Designing a minibinder against an ABC transporter permease

A phenylalanine projects from a loop of the target, an ABC transporter permease from Bacillota. Beside it lie strands bearing hydrophobic side chains and loops carrying lysines. The starting design, a 64-residue minibinder, faces this site mainly with two helices and a strand.

Target sequence: MAIQHSWAYTHTSFDAEKFLKATRNEFQLVSQRPHQSKKNPEEKGVSVILLIAHDDNDYGMDKNGNKRENNVLNTFDVTILNGETSIPFRKGEKVSLGNYLPEKSYVIGFDLILRFDSIRKAGDAK

Starting binder sequence: GRVRVTKSGVDPDDEEEIAREILSEALDLLNIDLEELVEDGYEVRFYQEEDDDGYLTLTPEIEN

Folding the sequences together gives this model.
């Protein structure tokens, strides 16, 4: 017995805790730009591009027996939803992300829109 | 839906790369980016089917 249209009842989510552990929650800031939601204009933030400096995860072998590359030196976008449209950090500074906001984030196939409540200078964190 | 891009015969090891490429193609056909997709009220579905030989057919579908 199978449920048809199972896509209506299944959801892929981003495991932020696992990702932040694998990357040691330490990234280099590449750039920033103001963010303002069209849907919720009072929701202001900053969009940042981050460079992954660490990746402690092992992604195994591909079908040809080659070791899969990890994410070191890959970049990704996140939005910081803390009400500010800029952050007080310069390009190249090491930063860490605060709490992941799953209710404001999206997974679309393999594409991610990731939103966090804060960003801080690495080393200032708990 | 309004825009749909389908790719068949996809090797599972290439799924992520191909899926990203065809979603990007669908977004380009609508002249929007990923943020506009989630902000402007579009509905998105990403269909995946597997044939008897283990190859995938991937279809992002976007409508407004």

All structures and outcomes here are computed predictions about the interface, with nothing measured. Every substitution is made in the binder, and each variant is built on and compared with the running best, initially the starting design.

1. What happens if we reverse a charge in helix 2, changing Glu39 to Arg? Prediction: strongly deleterious. Glu39 hydrogen-bonds to target Ser37, whereas the arginine variant has no reliable placement. Target Lys38 and Lys39 are nearby, so added positive charge may be repelled.

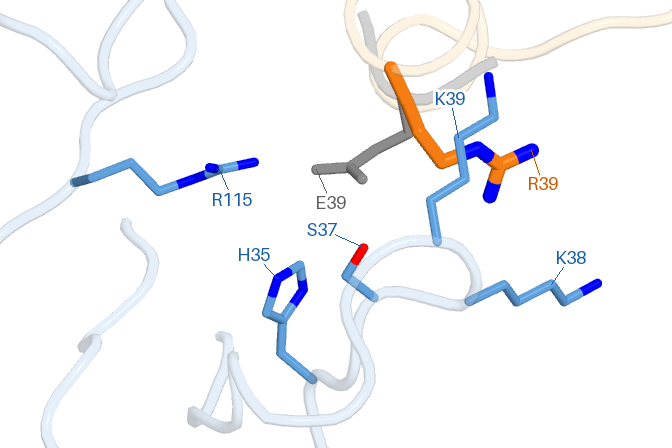
Glu39 to Arg, with the old side chain gray, the new one orange, and target residues including Ser37, Lys38 and Lys39 blue. The close-ups each come from a single predicted structure, whose polar contacts are dashed; the discussion ignores those that don't recur across predictions.

2. How does a larger ring in strand 2 fare, with Tyr47 to Trp? Prediction: neutral, leaving the running best unchanged. Tyrosine only grazes target Trp7 and tryptophan finds no consistent partner, suggesting that little is at stake here.

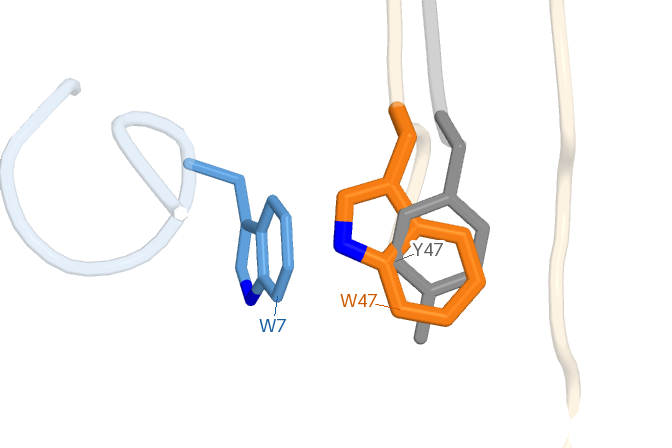
Tyr47 to Trp, near target Trp7.

3. What if we combine Glu15 to Asp and Leu23 to Tyr in helix 1 with Glu35 to Val in helix 2? Prediction: severely damaging. Originally, Glu15 rests against target Phe110, Leu23 meets target Ile108 and Asp111, and Glu35 is peripheral. The variant cannot be placed with confidence. Tyrosine may crowd the space that leucine fills, but any of the substitutions could be responsible.

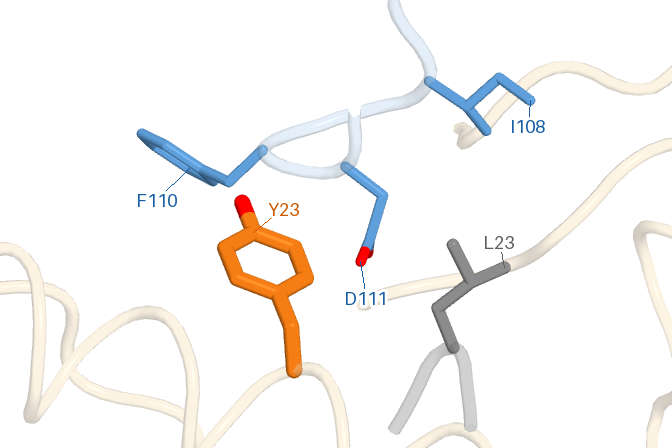
Leu23 to Tyr, laid onto the earlier design's pose, with target Ile108, Phe110 and Asp111.

4. What does a small polar side chain do in helix 2, with Val38 to Ser? Prediction: highly deleterious. Valine nestles among target Tyr106, Ile108 and Ile113, and with serine no dependable complex emerges. A hydroxyl is probably a poor replacement for branched hydrocarbon on this oily patch.

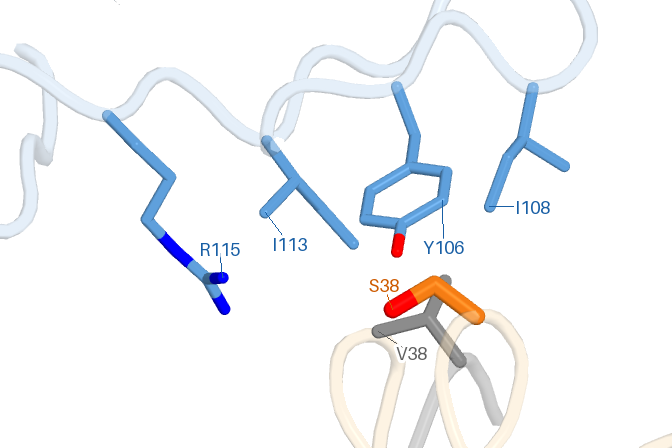
Val38 to Ser, among target Tyr106, Ile108 and Ile113.

5. And if we remove a charge from helix 1, with Glu15 to Gln? Prediction: tolerated, without displacing the running best. Glutamine lies against target Phe110 as glutamate does, so this contact appears not to need the charge.

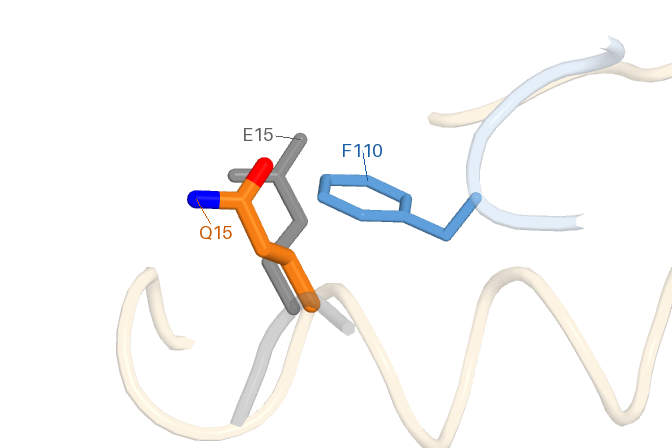
Glu15 to Gln, beside target Phe110.

6. What comes of Glu36 to Tyr and Glu39 to Ser in helix 2, plus Tyr47 to Val in strand 2? Prediction: neutral overall, so none is kept. Position 36 trades a salt bridge with target Lys38 for packing along target His35, Gln36 and Ser37. Position 39 moves its hydrogen bond from target Ser37 to target Glu43, and Val47 touches target Trp7. Elsewhere, binder Glu35 engages target His35 and Arg115, while binder Asp13 releases target Lys63 and Arg68, and binder Leu37 leaves target Ile108. Gains and losses plausibly cancel.

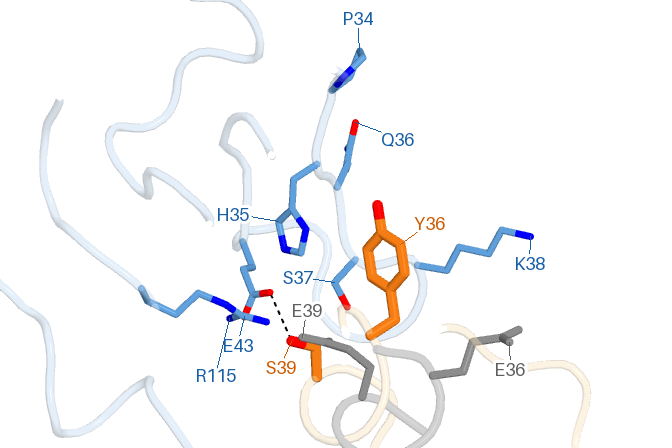
Glu39 to Ser and Glu36 to Tyr, with target His35, Gln36, Ser37, Lys38 and Glu43.

7. How does helix 1 take a charge reversal, Glu16 to Arg? Prediction: very damaging. Glu16 lies against target Phe110, and with arginine the binder's position becomes uncertain. Size or charge could matter, though the original contact does not tell us which.

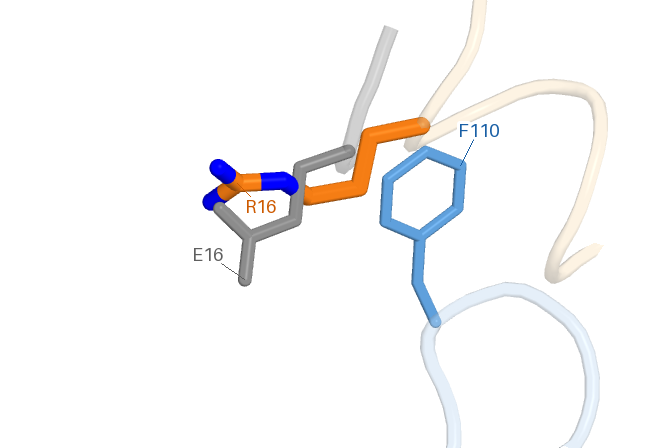
Glu16 to Arg, next to target Phe110.

8. What about Glu36 to Asp and Val38 to Met in helix 2, with Tyr47 to Glu in strand 2? Prediction: deleterious. The original residues respectively pair with target Lys38, cover the hydrophobic patch and skim target Trp7. The variant yields no trustworthy arrangement. Long, flexible methionine may fit the patch less neatly than valine, although its effect is not isolated.

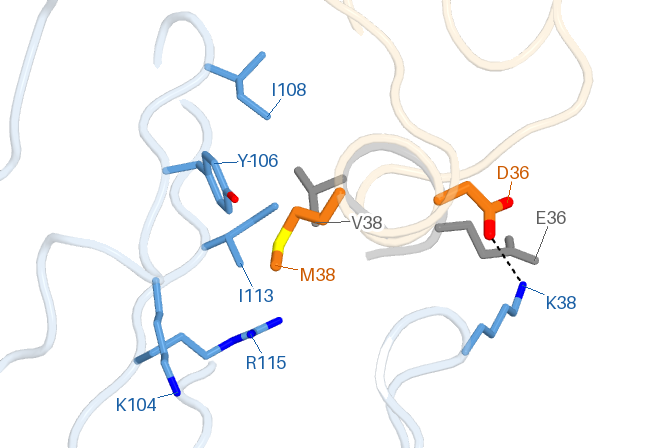
Val38 to Met and Glu36 to Asp, with target Lys38, Tyr106, Ile108 and Ile113.

9. What does an aromatic ring bring to helix 1, with Glu16 to Tyr? Prediction: a strongly deleterious effect. One might expect tyrosine to stack on target Phe110, which the glutamate touches, yet no convincing complex forms. Since uncharged tyrosine fares like arginine, the problem may be added bulk or loss of the acid.

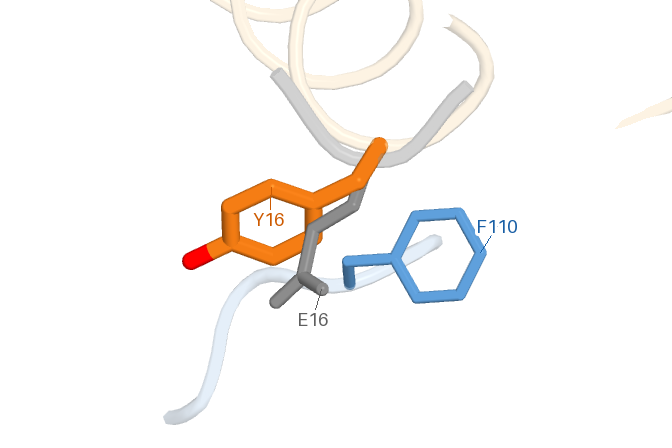
Glu16 to Tyr, alongside target Phe110.

10. Suppose we exchange a ring in strand 2 for an amide, Phe46 to Asn? Prediction: tolerated, and the running best stands. Phenylalanine sits against target Gly109, while asparagine only brushes it and target Ile108. Binder Leu23 also loses touch with that isoleucine. These particular contacts seem dispensable.

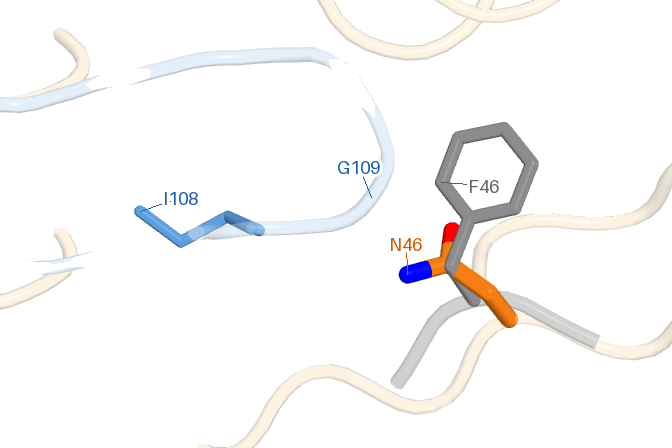
Phe46 to Asn, near target Ile108 and Gly109.

11. What follows from Asp11 to Trp in a loop, with Glu15 to Ala and Glu16 to Val in helix 1? Prediction: the combination is severely damaging. Asp11 forms a salt bridge with target Lys63, and both glutamates meet target Phe110. Without them, the binder has no assured position. Losing acids near a basic target loop may contribute, but the individual effects cannot be separated.

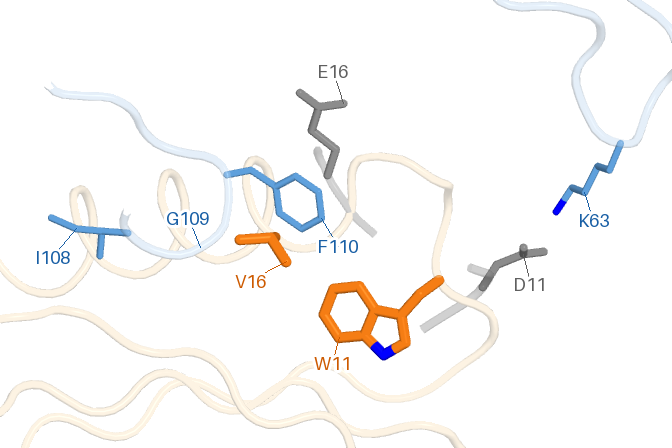
Glu16 to Val and Asp11 to Trp, overlaid on the earlier design's pose, with target Lys63 and Phe110.

12. Where do Asp13 to Trp and Glu16 to Trp in helix 1, plus Glu35 to Ser in helix 2, take us? Prediction: highly deleterious. Asp13 hydrogen-bonds to the backbone of target Lys63 and pairs with target Arg68, Glu16 touches target Phe110, and Glu35 makes only glancing contact. The variant's placement is unresolved. Tryptophan cannot supply the salt bridge, although replacing Glu16 might be enough to explain the result.

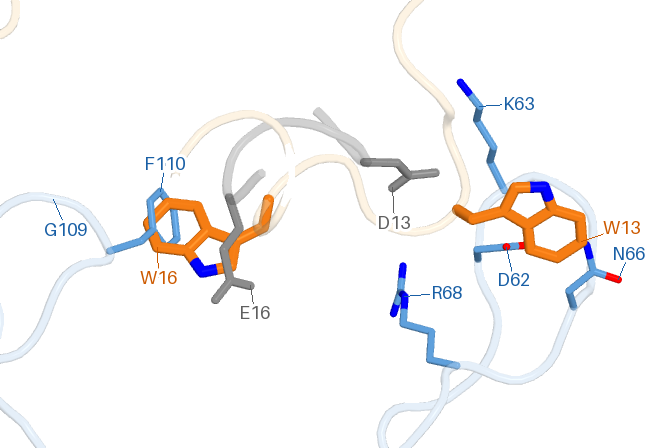
Asp13 to Trp and Glu16 to Trp, overlaid on the earlier design's pose, with target Lys63, Arg68 and Phe110.

13. What is the effect of a small branched residue in helix 1, Ala19 to Thr? Prediction: beneficial, and this becomes the running best. Both residues contact target Phe110, and threonine may fill the space beside the ring more fully. Binder Phe46 also gains contact with target Ile108 as binder Leu37 loses it, so a shift in seating could contribute.

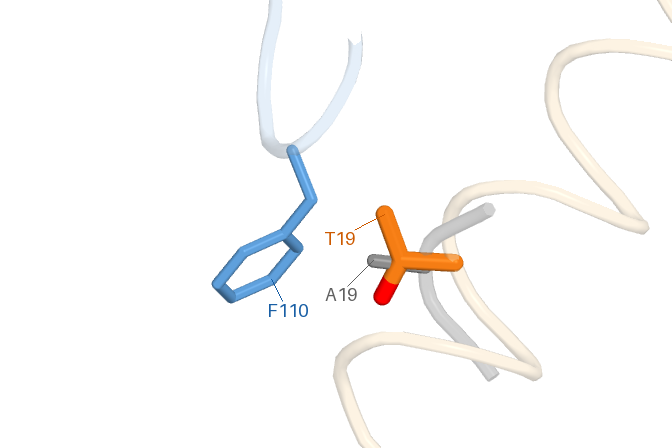
Ala19 to Thr, beside target Phe110.

14. How do Glu36 to Asp and Glu39 to Asp in helix 2 fare with Asp40 to Phe in the following loop? Prediction: advantageous, and all are carried forward. Asp36 keeps the salt bridge to target Lys38. Asp39 stays against target Lys39 but gives up hydrogen bonds to it and to target Ser37. Where Asp40 scarcely reaches target Lys39, Phe40 lies against both lysines, and binder Leu37 regains target Ile108. A ring covering the lysines' hydrocarbon stems is a plausible gain, but the credit belongs to the set.

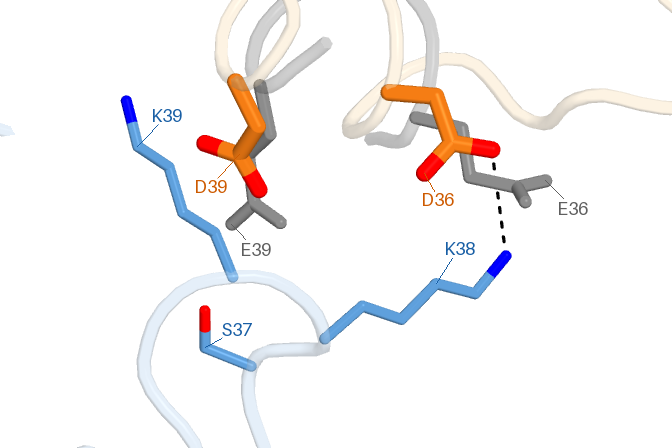
Glu39 to Asp and Glu36 to Asp, with target Ser37, Lys38 and Lys39.

15. What if helix 2 now takes Leu34 to Trp, Asp36 to Glu and Asp39 to Thr? Prediction: strongly damaging. Leu34 fits against target Ile108, Asp111 and Ile113, while the aspartates meet target Lys38 and Lys39. No credible bound arrangement emerges for the variant. Glutamate serves at position 36 in earlier designs, so suspicion falls more on the bulky tryptophan or the threonine.

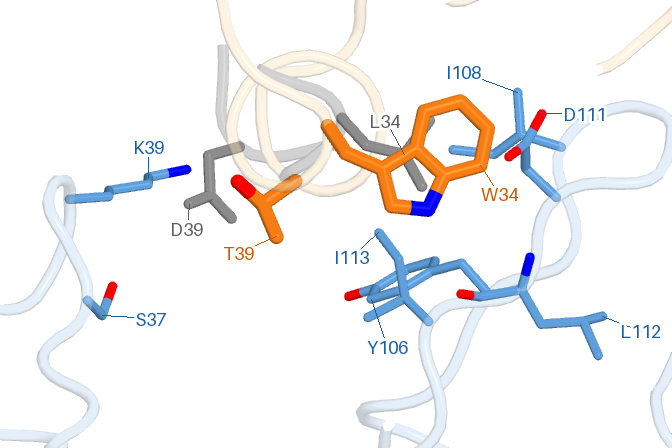
Leu34 to Trp and Asp39 to Thr, laid onto the earlier design's pose, with target Lys39, Ile108, Asp111 and Ile113.

16. And a positive charge in helix 2, with Leu34 to Lys alone? Prediction: deleterious. Lysine forms a salt bridge with target Asp111, hydrogen-bonds to the backbone of target Leu112 and still touches target Ile113, but loses leucine's contact with target Ile108. The polar gains probably fail to repay the lost packing and the cost of partly burying a charge.

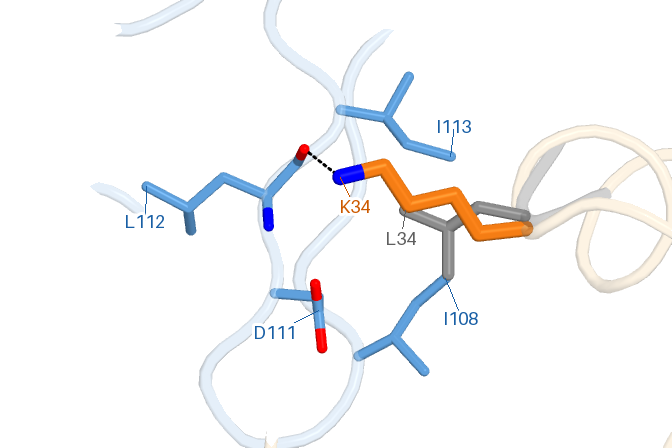
Leu34 to Lys, among target Ile108, Asp111, Leu112 and Ile113.

17. What happens in the loop after helix 2 with Gly41 to Asp? Prediction: beneficial, giving a new running best. Neither residue holds a steady contact with the target, and binder Val44 loses its contact with target Ile108, so the contacts do not explain the gain. A stiffer loop or longer-range attraction to the target's lysines is possible.

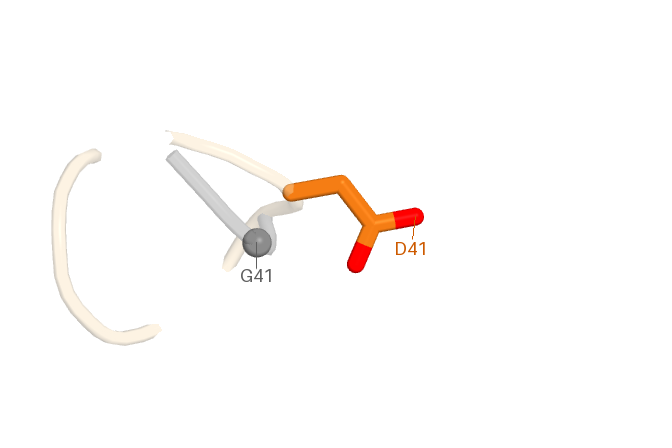
Gly41 to Asp, with no target residue close enough to be drawn.

The overall best is variant 17, which carries Ala19 to Thr, Glu36 to Asp, Glu39 to Asp, Asp40 to Phe and Gly41 to Asp. It is predicted to be far better than the starting design, and its interface is modelled with confidence.

Final binder sequence: GRVRVTKSGVDPDDEEEITREILSEALDLLNIDLEDLVDFDYEVRFYQEEDDDGYLTLTPEIEN

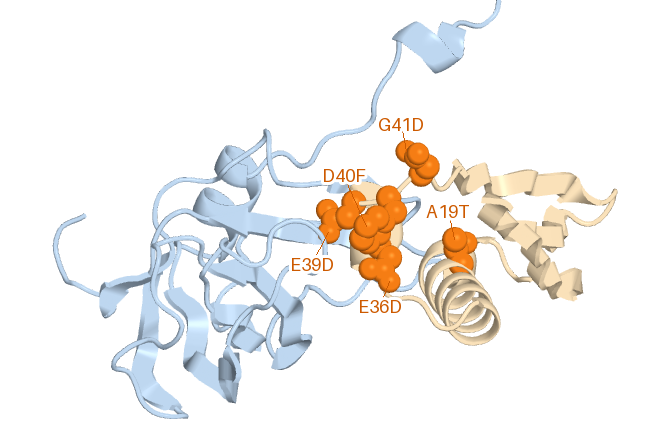
The whole final complex, with the target pale blue, the binder pale orange, and side chains that differ from the start as orange spheres.

So what does this target want from a binder? The predictions favor moderately sized aliphatic side chains over its Tyr106, Ile108 and Ile113, supplied by binder Leu34 and Val38 with Leu37 alongside. Around target Phe110, they favor keeping binder Glu16 and placing threonine at position 19, with Arg20 also touching the ring and either glutamate or glutamine at position 15.

At the rim, the favored design sets acids against the target's bases: binder Asp11 pairs with target Lys63, Asp13 with target Arg68, Asp33 and Asp36 with target Lys38, and Glu35 with target Arg115. Binder Asp36, Asp39 and Phe40 are favored as a group and Asp41 in its own right, while positions 46 and 47 accept the changes tried. The predictions argue against serine at binder position 38, lysine at 34, arginine at 39, and arginine or tyrosine at 16. Less certainly, because they appear only in combinations, large aromatics at positions 11, 13, 23 and 34 are also best avoided.